# Swapping side chains on a minibinder against Cu-Zn superoxide dismutase

The starting design was a 64-residue minibinder against a bilaterian Cu-Zn superoxide dismutase. All structures and binding effects here were computed, so experiments might show otherwise.

Target sequence: MLVRSSYFAYKDLRRYRALAQNPYAQVQVHGNVTGLSPGRHGFHVHRFGDLTGGCKSAAAHYNPANADHGAPSDDIRHIGDLGNIEADVNGVALFSFYDRLLALEGPQNIIGRAVVVHEREDDLGRTTHPDSRSTGNAGGRLGCGVIGIAPY

Starting design: MSEEERTAVVRAPDPNAVSREEEYDPETGTRRYIFTYEDGGRTYIRQFELAPDIEISITITQLR

The predicted pose of the binder on its target:
């Protein structure tokens, strides 16, 4: 099991080669977030890569269609709705998944926007909480960073 | 662009950055980073804000 960024790169390169010849392949998101409390944490692409006021400046989930918040598998969701990542007992969330709504080119391009990891579980739009259909009631923003083109 | 695979990253700390600036807020424990990158003769910066102990290393790939 690769739980460090260097081992993550090797695993992803093998998987990347296997998928490289599929012109209709979805966007793959893979990596890790460490330092989390154990359990699920909301994981989203937010509209702006503006962090001048901290993670709050990224604004709401990326939602160009003005949809309700949902799970990644739902027909109705924000483009930025990537569900939850799950941290183990050591605070490490390792993940690899595909998404068919994210894009790295074209009008729904996420490059230059921000990823935000939240303090609590995203309820996936499935509870009666007032924030369920907007933010998934995932709470504050533990970390955020601009999505940038890789330098190679 | 349709002819290239595209890869994007969200990585802090990022050992591949040309340089970095780091600010620590002792009141909250929050770390803020500005990483500098060079690509094709252009210089880019990326910002991060992280609660204590949070590290992020994410690669996003669009395959063709």

Binder strands 1 and 4 paired backbone to backbone with the target's C-terminal stretch, from Cys144 to Ala150. Strand 5 ran alongside target Gln28 to Thr34, setting binder Ile58 against target Phe43 and Phe95. This design was the first reference, meaning the best design so far, on which each mutant was built. Below, residues belong to the binder unless marked as the target's.

## 1. E49M/I58L/L63F

Grafting E49M/I58L/L63F onto the reference greatly loosened its predicted grip. Glu49 had rested on target Gly54 and Cys55 and hydrogen-bonded to the target backbone at Cys55 and Cys144. Met49 lost all of this, plausibly weakening strand 4. Leu58 additionally reached target Val115, while position 63 stayed peripheral.

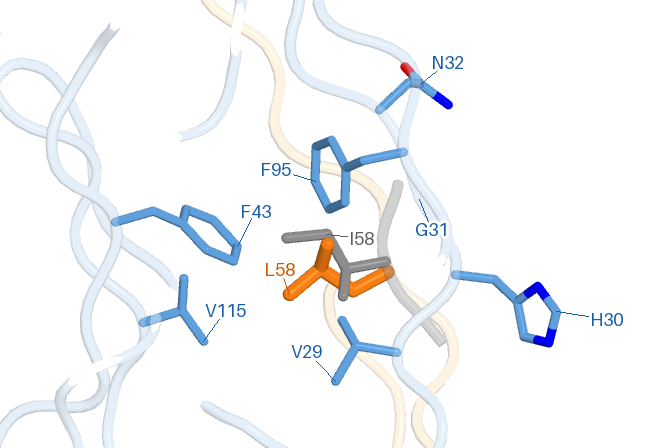
I58L, with the old side chain gray, the new one orange, and target residues including Phe43, Phe95 and Val115 blue. The close-ups each come from a single predicted structure, whose polar contacts are dashed; the text counts only contacts that most of the models share.

## 2. R6I/Q47E/E55T

Introducing R6I/Q47E/E55T sharply decreased predicted affinity, leaving no reliable pose. Arg6 had contacted target Leu104, Gln47 had leaned on target Leu51, and Glu55 had paired with target Thr34. Placing Glu47's charge beside a leucine may have been costly.

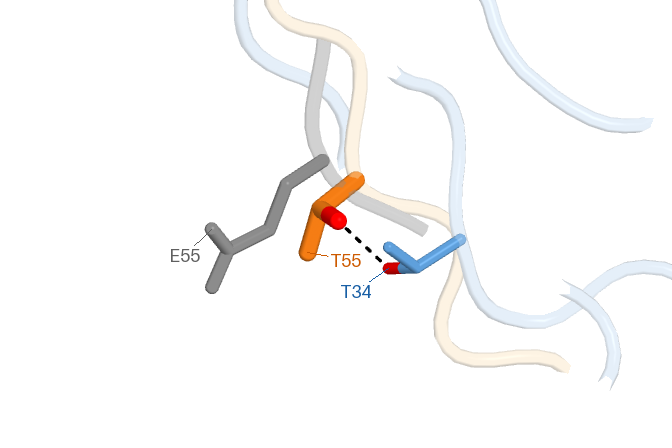
E55T beside target Thr34.

## 3. D39Y/R46L/T61Y

Following D39Y/R46L/T61Y, modelled affinity fell far below the reference. Tyr39 found new packing on target Ile149 and Pro151, and Tyr61 on target Gln28. Leu46, however, could not reproduce arginine's hydrogen bond to the target Ile149 backbone, a loss that perhaps outweighed the aromatic contacts.

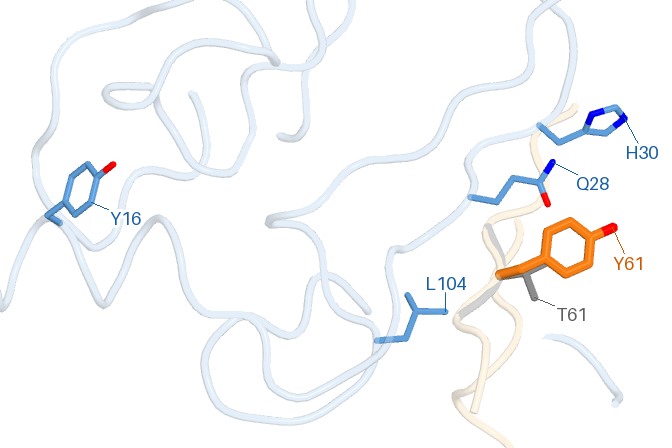
T61Y with target Tyr16, Gln28 and His30.

## 4. S57D/L63R

In silico, S57D/L63R raised affinity. Asp57 kept serine's backbone pairing with target Asn32, and Arg63, like leucine, only grazed the target. Gln62 gained a hydrogen bond to target Ala25. These small changes did not clearly explain the gain, though charged residues may suit such lightly packed positions. Both swaps entered the reference.

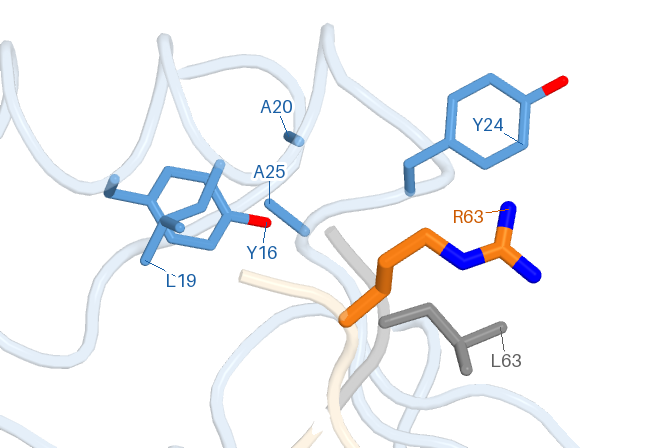
L63R with target Tyr24 and Ala25.

## 5. T7N/R32Q/A51I

Against the reference, T7N/R32Q/A51I came out far worse in predicted binding and could not be placed confidently. Thr7 had engaged target Ala150 and Tyr152, Arg32 the backbone of target Thr52, and Ala51 target Leu142. Disturbing any of these sites could have been responsible.

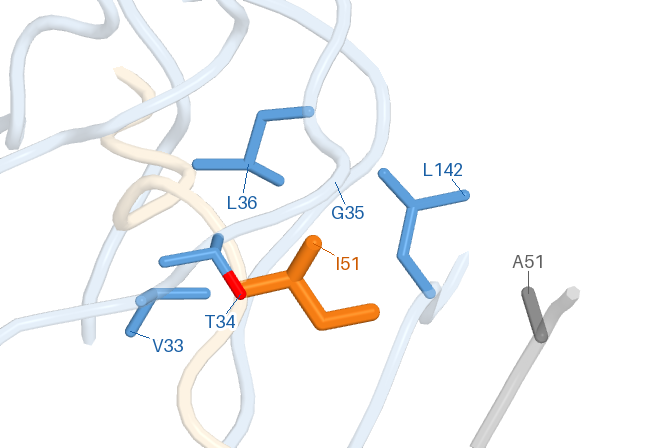
A51I laid onto the earlier pose, near target Leu36 and Leu142.

## 6. A8L/I56K/R63M

Adding A8L/I56K/R63M weakened the modelled grip severely and changed the pose. Ile56 had packed against target Val33, whereas Lys56 found no stable partner. Leu8 now lay at target Val117, Gly143 and Cys144, and Met63 at target Tyr98. Bulk at 8 or charge at the nonpolar 56 site may have forced the move.

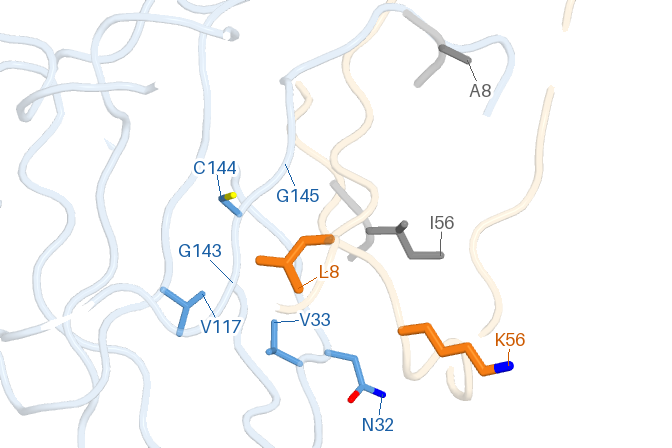
A8L and I56K, with the old binder laid onto the new pose, and target Val33, Val117 and Cys144.

## 7. R46F/I54V/I58M

Introducing R46F/I54V/I58M greatly reduced computed affinity. Phe46, lacking a side-chain donor, lost the bond to target Ile149, and the shorter Val54 withdrew from target Gly35 and Leu36. Met58 added contacts with target Gly31 and Val115, apparently without compensating.

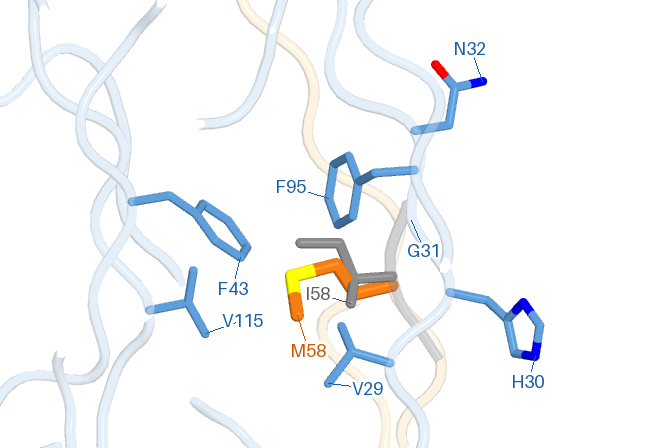
I58M among target Gly31, Phe43, Phe95 and Val115.

## 8. Q47E/A51E

Predicted affinity after Q47E/A51E dropped steeply, and no dependable pose emerged. The swaps put carboxylates where Gln47 and Ala51 had touched target Leu51 and Leu142. Q47E had now appeared in two mutants without a reliable pose, which made it a suspect.

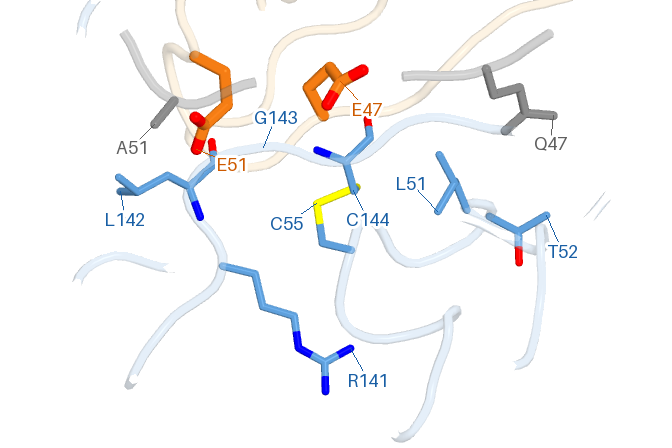
Q47E and A51E laid onto the earlier pose, with target Leu51 and Leu142.

## 9. A8G/E55M/I58V

In silico, A8G/E55M/I58V lowered affinity substantially. The smaller Val58 still touched target Phe43 but no longer target Phe95, while Met55 preserved the pairing with target Thr34. An underfilled site at 58 or a more flexible strand 1 with glycine could explain the loss.

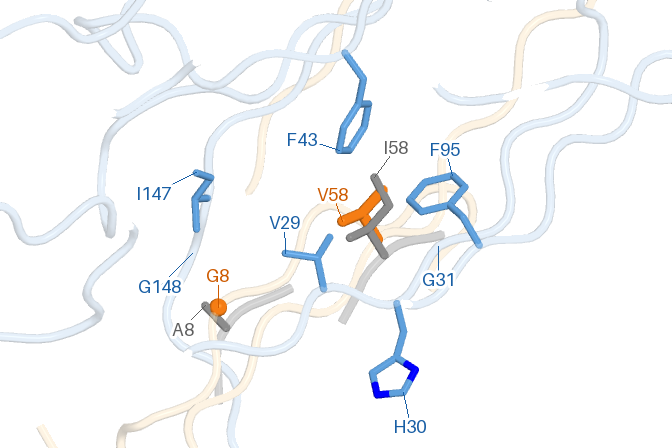
I58V and A8G with target Phe43, Phe95 and Ile147.

## 10. A8S/F48W/I58M

Mutant A8S/F48W/I58M was predicted to bind far worse than the reference, with no trustworthy pose. Phe48 had lain over target Gly145, where tryptophan may not fit. Polar Ser8 or flexible Met58 could also have suited their nonpolar surroundings poorly.

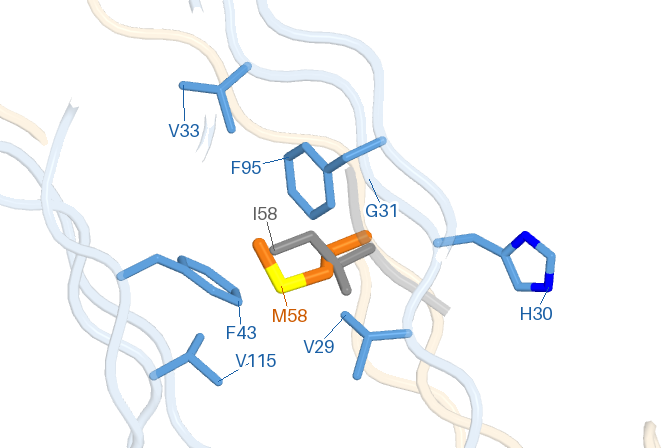
I58M with target Val33, Phe43 and Phe95.

## 11. D53G/E55T

Grafting D53G/E55T onto the reference loosened its predicted grip. Loop position 53 remained marginal, and Thr55 added a hydrogen bond to target Thr34 while keeping the backbone pairing. Arg6 lost packing on target Glu105, but the local contacts offered no explanation.

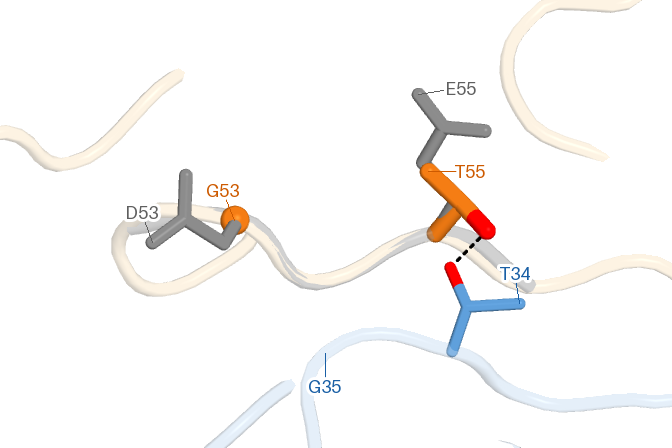
E55T and D53G beside target Thr34 and Gly35.

## 12. A51S/E55N/D57P

Introducing A51S/E55N/D57P cut expected affinity heavily and left the pose uncertain. The original residues had paired with the target backbone at Leu142, Thr34 and Asn32, respectively. Proline has no amide hydrogen, so Pro57 probably disrupted strand 5.

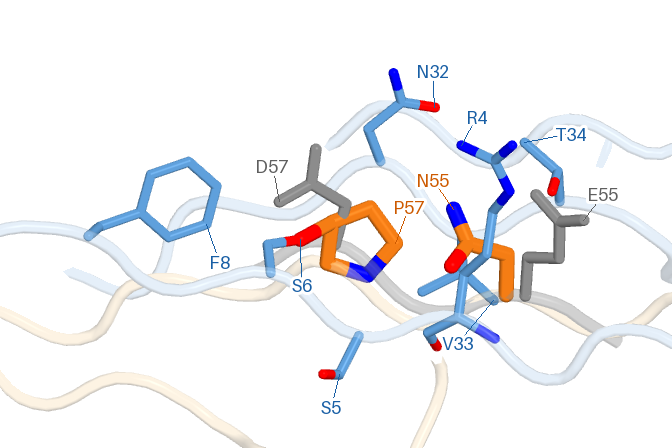
D57P and E55N with target Asn32, Val33 and Thr34.

## 13. A51W/D57H

With A51W/D57H, modelled affinity fell far short of the reference. Both backbone pairings survived, Trp51 added a hydrogen bond to target Arg141, and His57 packed against target Asn32. The richer contacts did not account for the decline.

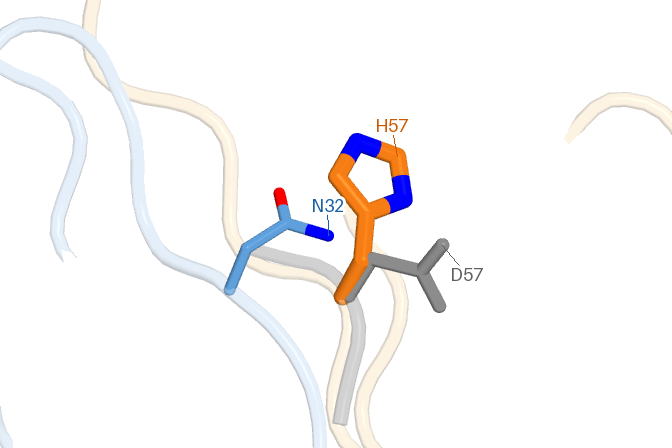
D57H beside target Asn32.

## 14. R6H/T7V/A51P

By computation, R6H/T7V/A51P lowered affinity greatly. Pro51 lost alanine's packing and backbone bond with target Leu142, consistent with its missing amide hydrogen. His6 traded a salt bridge to target Glu105 for a hydrogen bond, and Val7 lacked the hydroxyl that had bonded to target Tyr152.

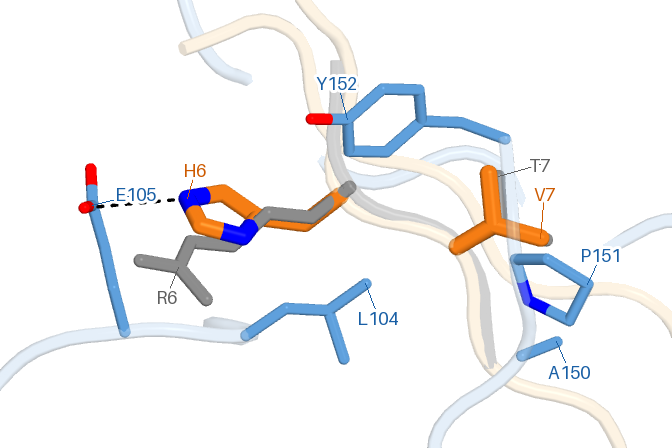
T7V and R6H with target Glu105, Ala150 and Tyr152.

## 15. R6I/V9S/D53G

Against the reference, R6I/V9S/D53G came out better in predicted binding. Ile6 gave up the salt bridge but still packed against target Leu104 and Glu105. Ser9 released target Ala150 while staying paired with target Gly148, and Gly53 remained peripheral. New contacts joined Arg11 to target Tyr152, Asn16 to target Pro151 and Gln62 to target Glu105. Perhaps the smaller Ser9 let the target's tail settle closer. All three swaps were carried forward.

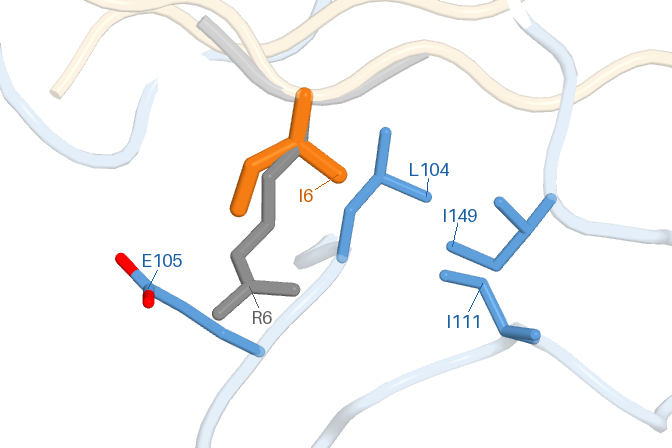
R6I with target Leu104, Glu105 and Ile111.

## 16. T7V/E55T

Adding T7V/E55T to the new reference greatly weakened its modelled grip. Val7 kept its backbone pairing but stopped packing on target Ala150 and Tyr152, and Arg11 and Asn16 lost their recent gains. Thr55's extra bond to target Thr34 apparently could not offset a looser tail.

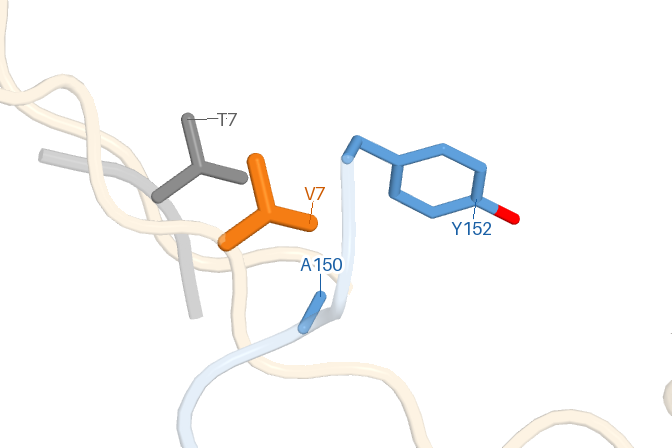
T7V beside target Ala150 and Tyr152.

## 17. R46Y/E55T

Introducing R46Y/E55T strongly decreased predicted affinity. Tyr46 retained the bond to target Ile149 but lost packing on target Val146, hinting that arginine offered more than a donor. Thr55, again bonded to target Thr34, may have shared the blame.

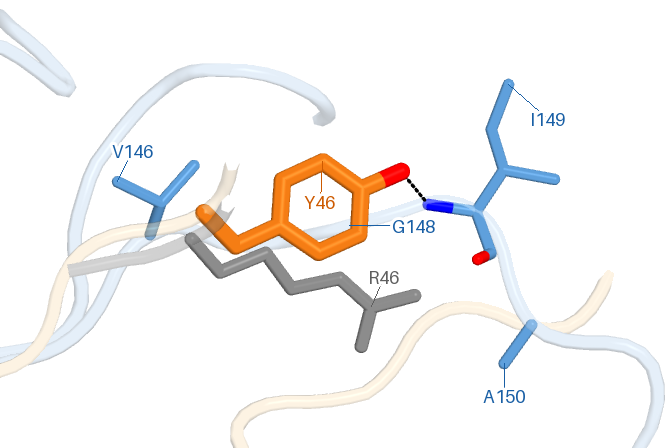
R46Y with target Val146, Gly148 and Ile149.

## 18. A8I/S9L/D57L

Following A8I/S9L/D57L, computed affinity dropped sharply. Ala8 had nestled against target Leu104 and Ile111, whereas Ile8 met target Ile147, and Leu9 lost the pairing with target Gly148. Leu57 stayed paired with target Asn32, suggesting that the trouble was crowding along strand 1.

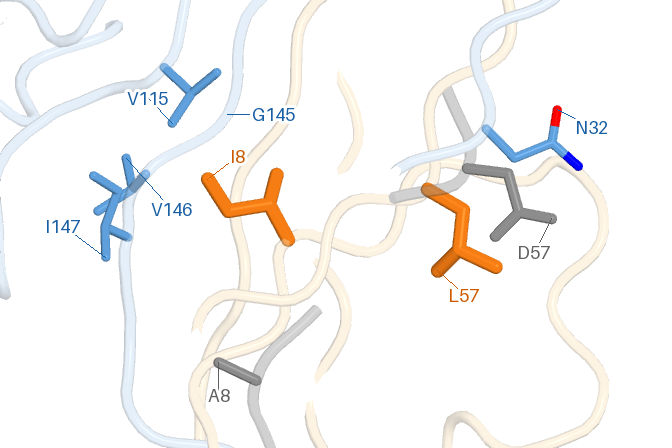
A8I and D57L, with the old binder laid onto the new pose, and target Asn32 and Ile147.

## 19. F48L/A51E

In silico, F48L/A51E lowered affinity. Leu48 still covered target Gly145 and Glu51 still held target Leu142, so the contacts left the loss unexplained. Because Glu51 allowed a pose here, Q47E became the likelier culprit in mutant 8.

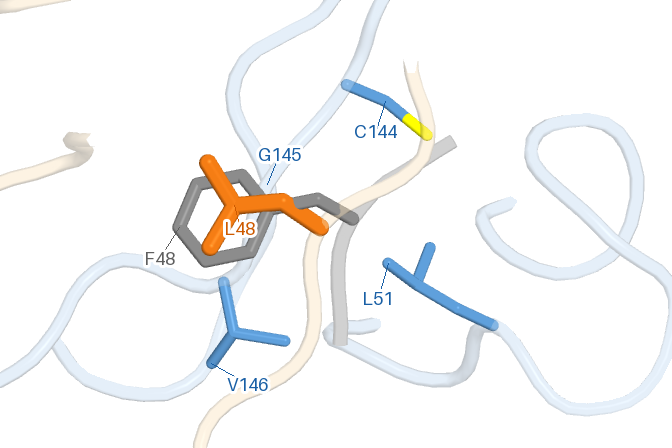
F48L with target Leu51 and Gly145.

## The final design

The best design was mutant 15, carrying R6I/V9S/D53G/S57D/L63R. It was predicted to bind far better than the start, with a confidently modelled interface.

Final sequence: MSEEEITASVRAPDPNAVSREEEYDPETGTRRYIFTYEDGGRTYIRQFELAPGIEIDITITQRR

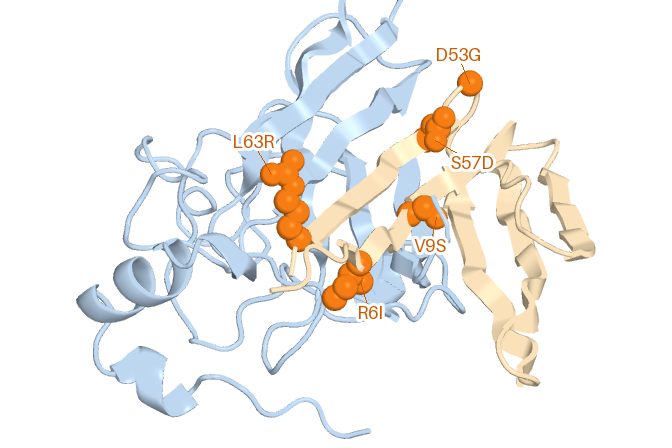
The final complex, with the target pale blue, the binder pale orange and side chains that differ from the start as orange spheres.

## What this target wants

No swap was tested alone, so these preferences are inferences. The predictions favored intact backbone pairing through binder strands 1, 4 and 5, supported by closely fitted nonpolar side chains. These included Ile54, Ile56 and Ile60, Val10 against target Val115, Phe48 over target Gly145, and Ile58 against target Phe43 and Phe95. Small residues were favored at 8, 9 and 51.

Among polar residues, the predictions favored Thr7 at the target's tail, Arg46 spanning target Val146 to Ile149, neutral Gln47 beside target Leu51, and Glu49 bonded to target Cys55. Charge was accommodated at the lightly packed positions 57 and 63.

They disfavored mutants with proline in paired segments, charge at 47 or 56, bulk at 8 or 51, or a replacement for Glu55 or Ile58, even when the new side chain made additional contacts.